A tryptophan on a short helix is the most distinctive residue of this site on an archaeal DUF1805 domain-containing protein. Around it lie a methionine, several charged side chains and exposed backbone. The binder is a helical miniprotein of 70 residues. All structures and binding effects here are predicted by a model, and none is an experimental finding.

Target sequence: MRKRKSRPKGEGRGEKGGSETVEPVEFDGKTYNGIRQQIGNLTLIVVRAKRGYIACSYVSKDTAEKVGDVAGFVSGVKNYSDFFNAKIKNTTTWADDMGIREGMSVRKALEIMDSEEEY

Starting binder: NEEEQEELDMIIAAILLGIIAAIIRLAKRRRASERTMRLLRQLQRNVRTGETPVDQAQWQAAYLYRKVLQ

Backbone model:
């Protein structure tokens, strides 16, 4: 008699205790990896493309520059809708080399960060 | 599994460090811009410290290699 009832323990509920959840974010027929977490008075928002990311003001541009990230930065965004309608406020040298500029839409910058501009 | 993947990543990183060093030598011979040299040295450091995932580092090395060849 080897039958036993399935007994899921608490470990099956994802009790890892992580403070951030990477989630798919769909926009303009493309999927990005997003992080959205209230970490203080504001919400941390990061959206990652294939070769780089765009982040809210909580993320230090100076740190990203020092470590050689492909990164752009936005401010005043509270949710993904604000984020995808925002404009780049600053860039790392790597992002600038790829053509990402202050004032560029987040949408365009994310497309460039997918590294493979189609035509 | 994760342990095998981490070991493979360390091996790939060691190979990438050799490749990046070769790209830096080529860039010096071709008198690449100061900006390109800075990016190469940043990439080398990041691979050495393990801060950059190996797939991203490989892409960045290829990007800079093509830039040096231009």
């Amino acid at each position: 008699m080897r039958k036993r009832k399935s007994r899921p323990k608490g470990e099956g509920r994802g009790e890892k205790g992580g403070s951030e959840t990477v989630e798919p974010v769909e926009f303009d027929g493309k999927t990005y990896n997003g992080i959205r977490q209230q970490i203080g008075n504001l919400t941390l928002i990061v959206v990652r493309a294939k070769r780089g990311y765009i982040a809210c003001s909580y993320v230090s541009k100076d740190t990203a520059e020092k470590v050689g990230d492909v990164a752009g930065f936005v401010s005043g965004v509270k949710n993904y809708s604000d984020f995808f309608n925002a404009k780049i406020k600053n860039t790392t040298t790597w992002a600038d080399d790829m053509g990402i500029r202050e004032g560029m839409s987040v949408r365009k910058a994310l497309e460039i960060m997918d590294s493979e501009e189609e035509y | 599994n994760e342990e095998e993947q981490e070991e493979l990543d360390m091996i790939i990183a060691a190979i990438l460090l050799g490749i990046i060093a070769a790209i830096i030598r080529l860039a010096k011979r071709r008198r690449a811009s100061e900006r390109t040299m800075r990016l190469l040295r940043q990439l080398q450091r990041n691979v050495r410290t393990g801060e950059t995932p190996v797939d991203q580092a490989q892409w960045q090395a290829a990007y800079l290699y093509r830039k040096v060849l231009q």

The binder's helices 2 and 3 meet that tryptophan, W94, and the target stretches T93 to M98 and E65 to G68. Each variant applies one or more swaps to the current lead, initially the starting binder, and is compared with it.

Binder E51 sits in a loop and only grazes target V67. What happens when E51Q removes its charge?

Prediction: Predicted binding is essentially unchanged, and the swap is not kept. Q51 has no lasting target contact, while binder Y63 gains packing against target Y119. In this design the glutamate apparently contributes little.

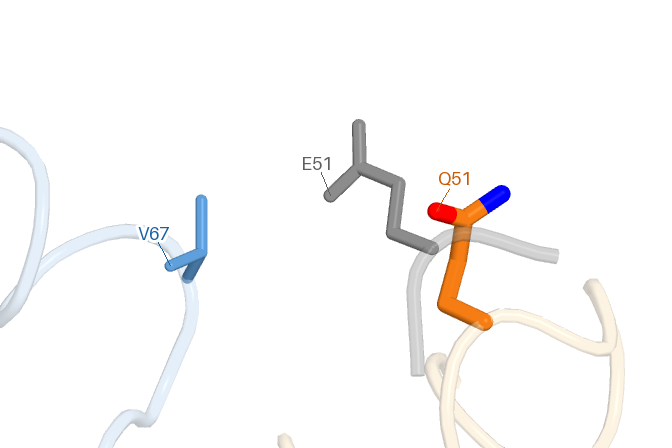
E51Q near target V67, with the old side chain gray, the new one orange and the target's residues blue. In every panel, a dashed line is a polar contact in that particular model; the description keeps to bonds found in a majority of the models.

Binder Y63, on helix 3, rests against target W94 and M98 and hydrogen bonds to both the backbone and side chain of target D97. How does Y63R fare?

Prediction: The calculation disfavors it, so tyrosine stays. The variant has no reliable pose. Arginine could pair with the aspartate, but probably replaces the ring's packing poorly.

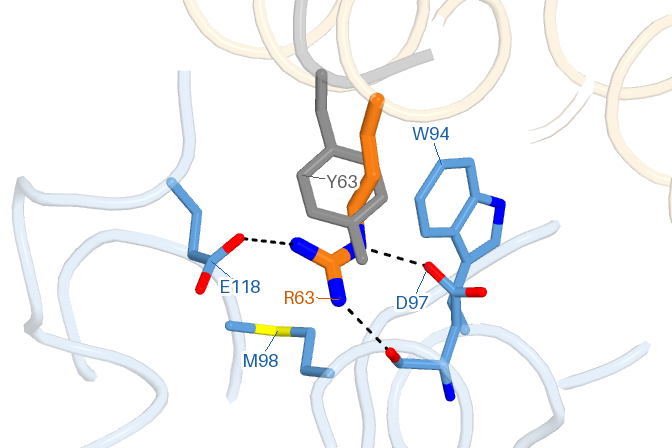
Y63R with target W94, D97, M98 and E118.

Next along helix 3, binder L64 lies against target W94. What does L64D do?

Prediction: Predicted binding is much weaker, and leucine is retained. The model cannot place this binder with confidence. A likely cause is the cost of stripping water from a short, charged side chain beside a largely nonpolar ring.

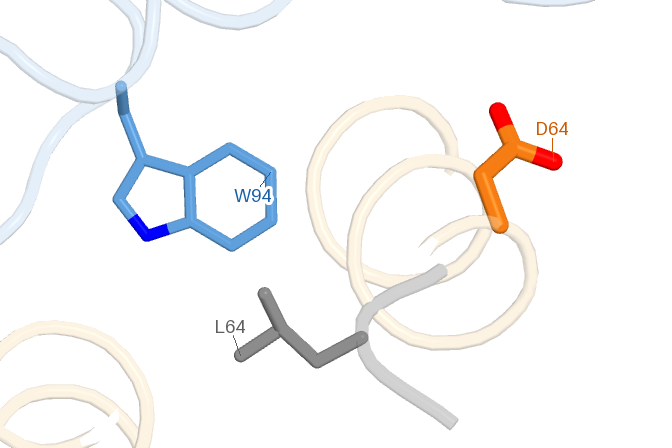
L64D beside target W94, with the variant laid onto the earlier design's pose.

Binder W59, also on helix 3, packs against target R51, W94 and M98. What follows from the smaller aromatic ring of W59Y?

Prediction: Modelled binding is weaker, and the current lead stands. No dependable pose emerges, but tyrosine's single ring may cover less of this broad patch than tryptophan's fused pair.

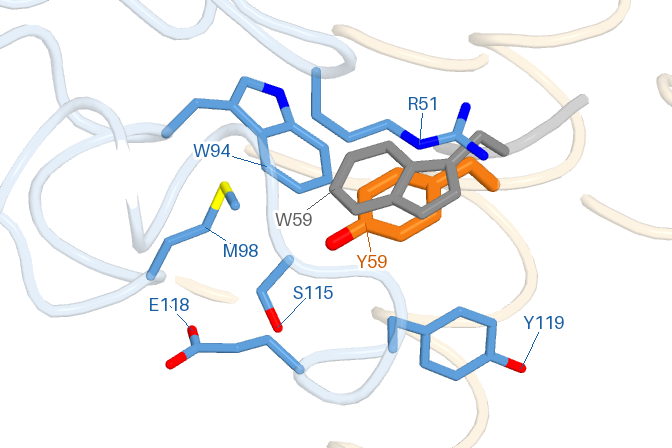
W59Y among target R51, W94, M98, S115, E118 and Y119.

W59K puts a flexible, positive side chain at the same position, facing target R51, W94 and M98. How does it compare?

Prediction: This swap is strongly disfavored by the calculation and is dropped. The binder's placement is uncertain. Lysine gives up aromatic packing altogether and may also repel target R51, which would explain a larger penalty than tyrosine's.

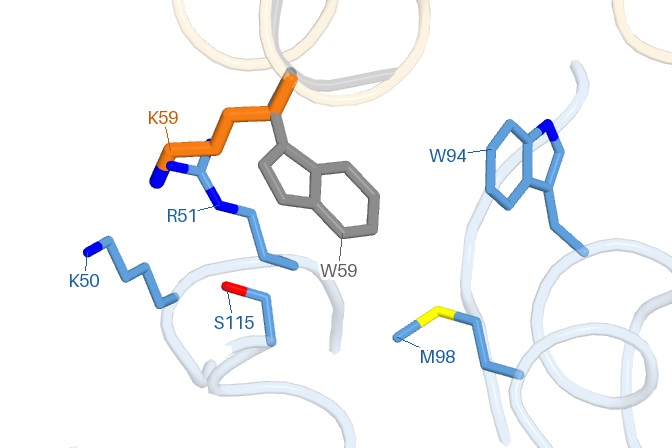
W59K laid onto the earlier design's pose, with target K50, R51, W94, M98 and S115.

On helix 2, binder R35 forms salt bridges with target D96 and D97, packs against target T93 and D97, and hydrogen bonds to the T93 backbone. What is the effect of R35Q?

Prediction: The calculation favors it, and this variant becomes the current lead. Q35 still rests on target T93 and hydrogen bonds to D97. The contacts alone do not explain the gain. Exposed salt bridges often yield little net energy, so a shorter, neutral side chain may simply fit more easily.

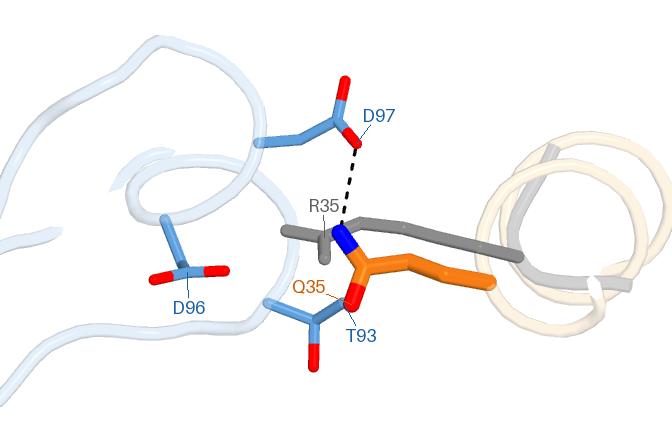
R35Q with target T93, D96 and D97.

Binder P53 lies in the loop between helices 2 and 3, with no persistent target contact. How does P53R turn out?

Prediction: Predicted binding is much stronger, and R53 joins Q35 in the current lead. R53 comes near target R48, a pairing of like charges that cannot explain the gain. Elsewhere, binder Q42 gains a hydrogen bond to target W94, and binder N46 now bonds to the backbone of target K66 and packs against target V67. Removing the rigid proline may let the loop adjust and helix 2 seat better.

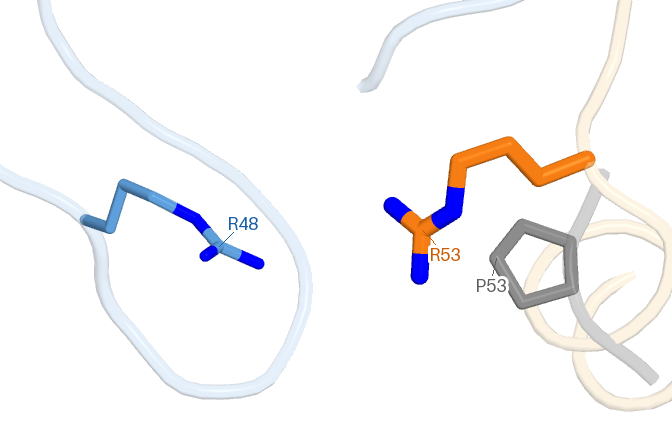
P53R near target R48.

Binder Q42, on helix 2, now hydrogen bonds to target W94 and the backbone of target E65. What comes of making it nonpolar with Q42I?

Prediction: Computed binding is far weaker, so glutamine stays. I42 only brushes target E65 and G68. Binder R38 loses its hydrogen bond to target T93, and binder E51 loses the salt bridge it makes to target K66 in the current lead, although binder R45 gains a bond to that lysine's backbone. The position appears to need hydrogen bonds that isoleucine's side chain cannot make.

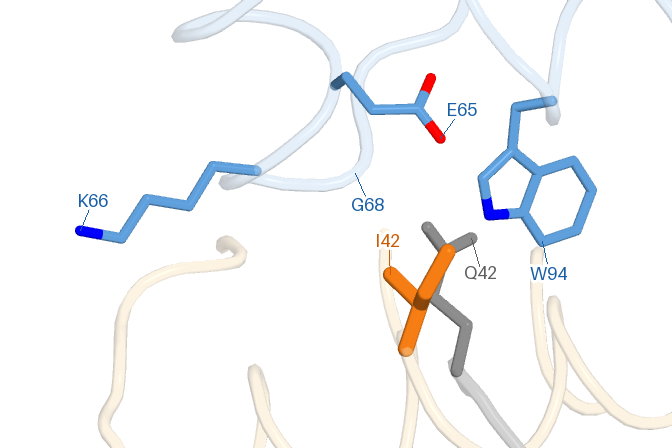
Q42I with target E65, K66, G68 and W94.

Binder Y63 now packs against target W94, D97 and M98, and retains both hydrogen bonds to D97. What happens when Y63F removes just the hydroxyl?

Prediction: The variant is heavily disfavored by the calculation and is set aside. F63 still lies against target W94 and M98, but its D97 contacts vanish. Binder Q42 also loses its bond to target W94, and binder E51 its packing on target V67. The hydroxyl probably helps hold the wider interface in register.

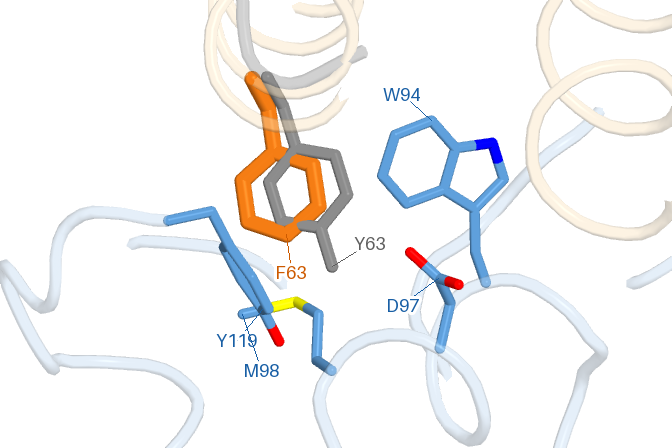
Y63F among target W94, D97, M98 and Y119.

On helix 3, binder L64 touches target W94, while binder K67 packs against target D97 and forms a salt bridge with it. How do L64M and K67R fare together?

Prediction: Predicted binding weakens, and neither swap is kept. Both new residues reproduce the old contacts. However, binder R38 loses its salt bridge to target E65, binder E51 leaves target V67, and binder R53 is no longer near target R48. The longer side chains may shift the binder, though the two effects cannot be separated.

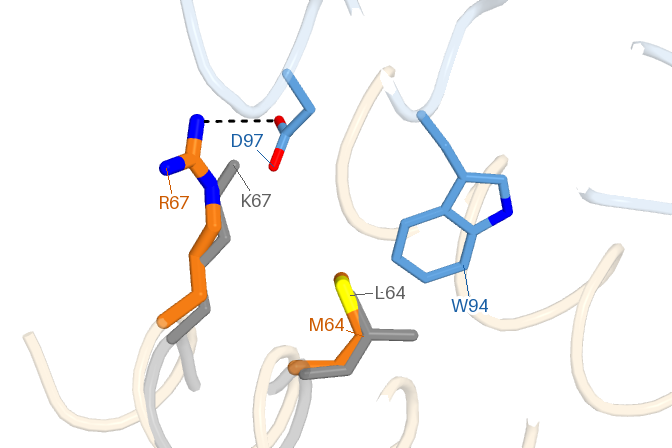
L64M and K67R with target W94 and D97.

Binder L39, on helix 2, nestles against target T93, W94 and D97. What does the aromatic swap L39Y bring?

Prediction: Much weaker binding is predicted, leaving leucine in place. The model finds no convincing pose. Tyrosine is plausibly too large for a space bounded by three target residues.

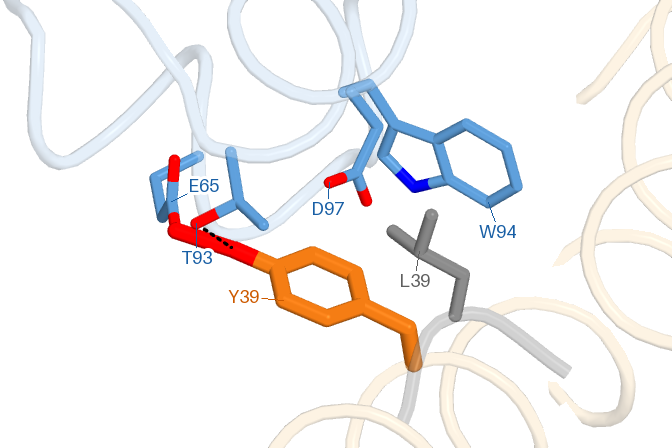
L39Y with target E65, T93, W94 and D97.

Binder L39 and Y63 both touch target W94 and D97, from helices 2 and 3 respectively. What is the result of combining L39E with Y63R?

Prediction: The calculation strongly disfavors the pair, and the current lead is unchanged. No pose can be trusted. Y63R alone is unfavorable in the starting design, and a glutamate near target D97 may add repulsion, but L39E is not tested alone.

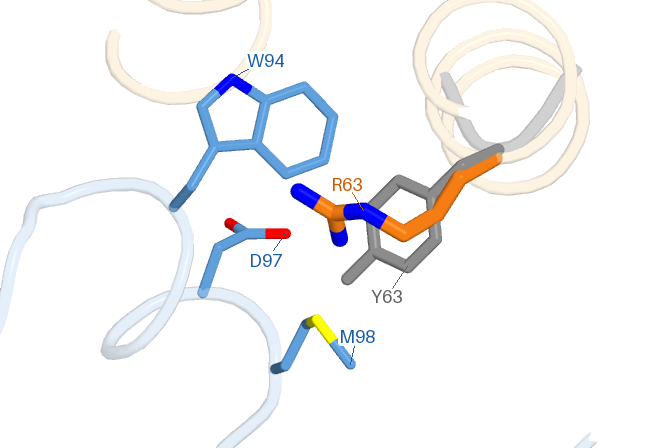
Y63R from this pair, laid onto the earlier design's pose, with target W94, D97 and M98.

In the binder's loop, E51 now forms a salt bridge with target K66 and packs against target V67, while binder Y63 contacts target W94, D97 and M98. How does a variant with E51Q and Y63E compare?

Prediction: Modelled binding is far weaker, and both swaps are discarded. The pose is unresolved. E63 would replace a ring with a negative charge beside target D97. E51Q could also matter, since its earlier neutral result comes from a design without that salt bridge.

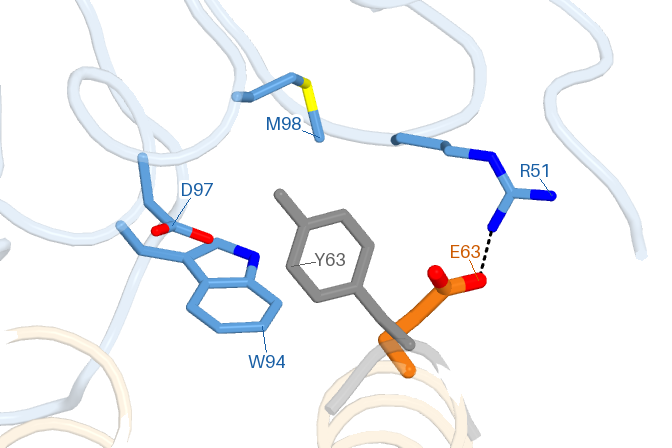
Y63E with target R51, W94, D97 and M98.

Binder Q35, on helix 2, touches target T93 and hydrogen bonds to target D97. What does Q35Y do?

Prediction: It is strongly disfavored by the calculation, so Q35 remains. Y35 packs against target T93 and D97 and hydrogen bonds to target D96 and the T93 backbone, contacts that do not explain the loss. Since glutamine outperforms both arginine and tyrosine, the position may prefer less bulk.

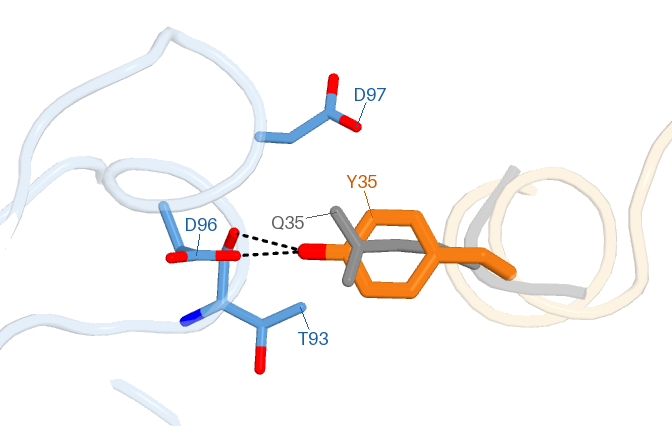
Q35Y beside target T93, D96 and D97.

Binder E51 meets target K66 and V67 from the loop, and binder W59 now spans target R51, V70, W94, M98 and E118 from helix 3. What follows from E51W with W59H?

Prediction: Predicted binding is much weaker, and neither swap advances. W51 lies against target K66 without a salt bridge, and H59 merely skims target Y119. Binder Q42 exchanges its bond to target W94 for one to target E65, and binder Y63 loses its bond to the target D97 backbone. Lost tryptophan packing would fit the other swaps at position 59, though E51W may share the blame.

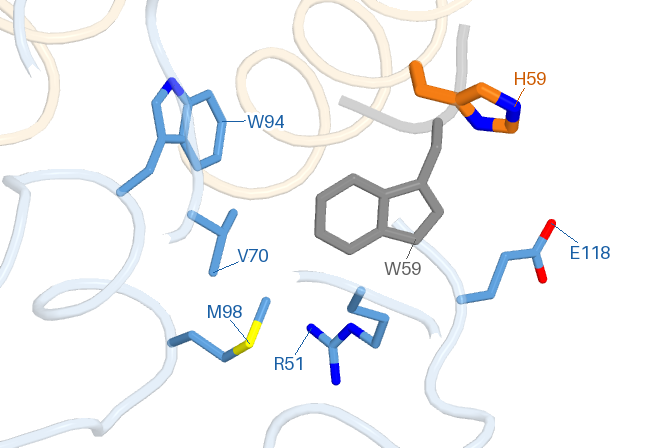
W59H with target R51, V70, W94, M98 and E118.

Binder Q60, on helix 3, hydrogen bonds to the backbone of target G68 and packs against target W94. How does the similarly shaped glutamate of Q60E fare?

Prediction: The calculation disfavors it by a wide margin, and glutamine is kept. The variant lacks a credible pose. If the amide donates its hydrogen bond to a backbone carbonyl, glutamate could not take over, and it would also bring a charge against the tryptophan.

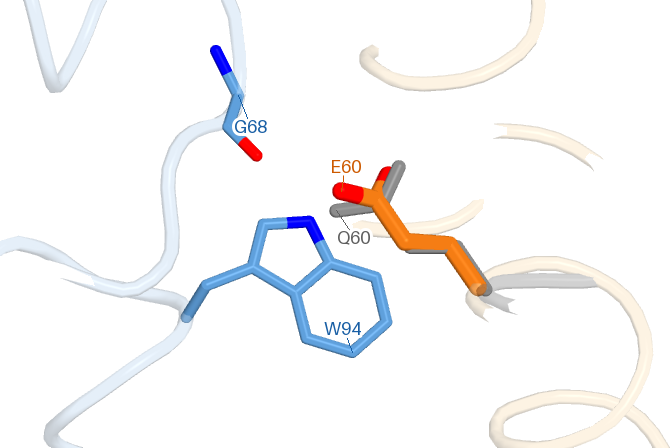
Q60E laid onto the earlier design's pose, with target G68 and W94.

Binder L8 and G18 sit on helix 1, and neither has a sustained target contact. What happens with L8E and G18P together?

Prediction: Computed binding is stronger, and both swaps enter the current lead. Neither new residue steadily touches the target, so contacts offer no explanation. Proline tends to bend or break helices, making an indirect effect on the binder's shape possible, but neither swap can be credited alone.

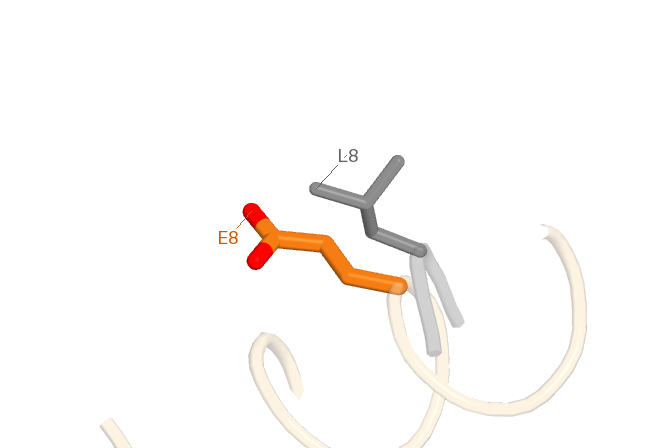
L8E, with the old binder laid onto the new pose and no target residue close enough to draw.

Binder R66, on helix 3, leans against target Y119. What is the effect of R66I?

Prediction: Far weaker binding is expected, and arginine stays. The model settles on no clear pose. Short, branched isoleucine may be unable to reach the tyrosine as arginine does.

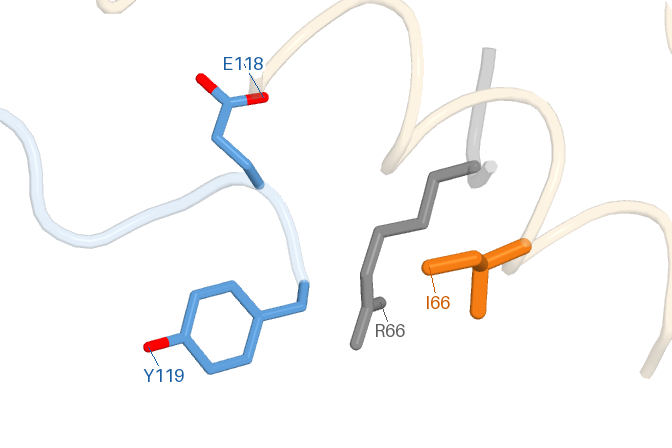
R66I laid onto the earlier design's pose, with target E118 and Y119.

On helix 2, binder R38 forms a salt bridge with target E65 and hydrogen bonds to target T93. On helix 3, binder Y63 contacts target W94, D97 and M98. How do R38Q and Y63R fare together?

Prediction: The pair is disfavored by the calculation and is not adopted. Q38 scarcely reaches its old partners. R63 keeps contact with target W94 and the D97 backbone and forms salt bridges with target D97 and E117, but no longer packs on M98. Binder Q35 also loses its bond to target D97. The new charge pairs apparently fail to repay these losses, though each swap's share is unknown.

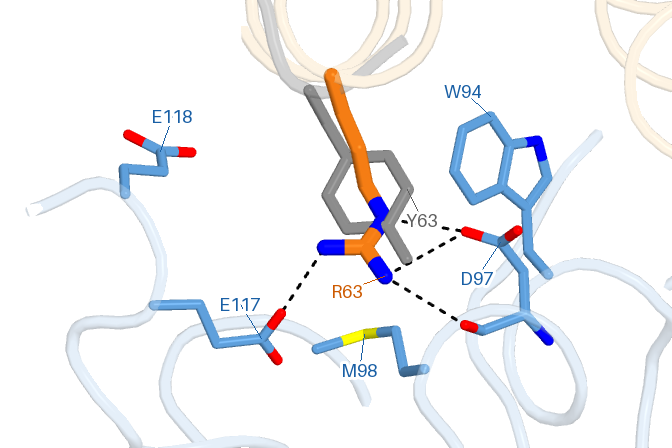
Y63R with target W94, D97, M98, E117 and E118.

The best design overall carries L8E, G18P, R35Q and P53R. Its predicted binding is much stronger than the starting binder's, and its interface is modelled with confidence.

Final binder: NEEEQEEEDMIIAAILLPIIAAIIRLAKRRRASEQTMRLLRQLQRNVRTGETRVDQAQWQAAYLYRKVLQ

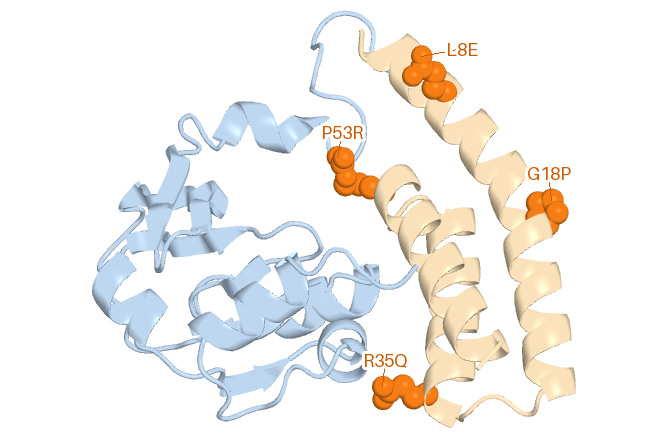
The whole final complex, with the target pale blue, the binder pale orange and side chains that differ from the start as orange spheres.

The predictions favor a binder that surrounds target W94 with well-fitted packing: leucines at binder positions 39 and 64, tryptophan at 59, and tyrosine at 63, whose hydroxyl also reaches target D97. Around this core they favor glutamines at binder positions 42 and 60 to bond with the target backbone, and a modest, neutral side chain such as glutamine at 35. At the rim, the favored design pairs binder R38, E51 and K67 with target E65, K66 and D97 respectively, and lays binder R66 against target Y119. Arginine is preferred to proline at binder position 53, and E8 with P18 is favored as a pair, probably indirectly in both cases.

The calculations argue against putting charge beside target W94, shrinking binder W59, placing tyrosine at binder positions 35 or 39, and removing the hydrogen-bonding groups of binder Q42 or Y63.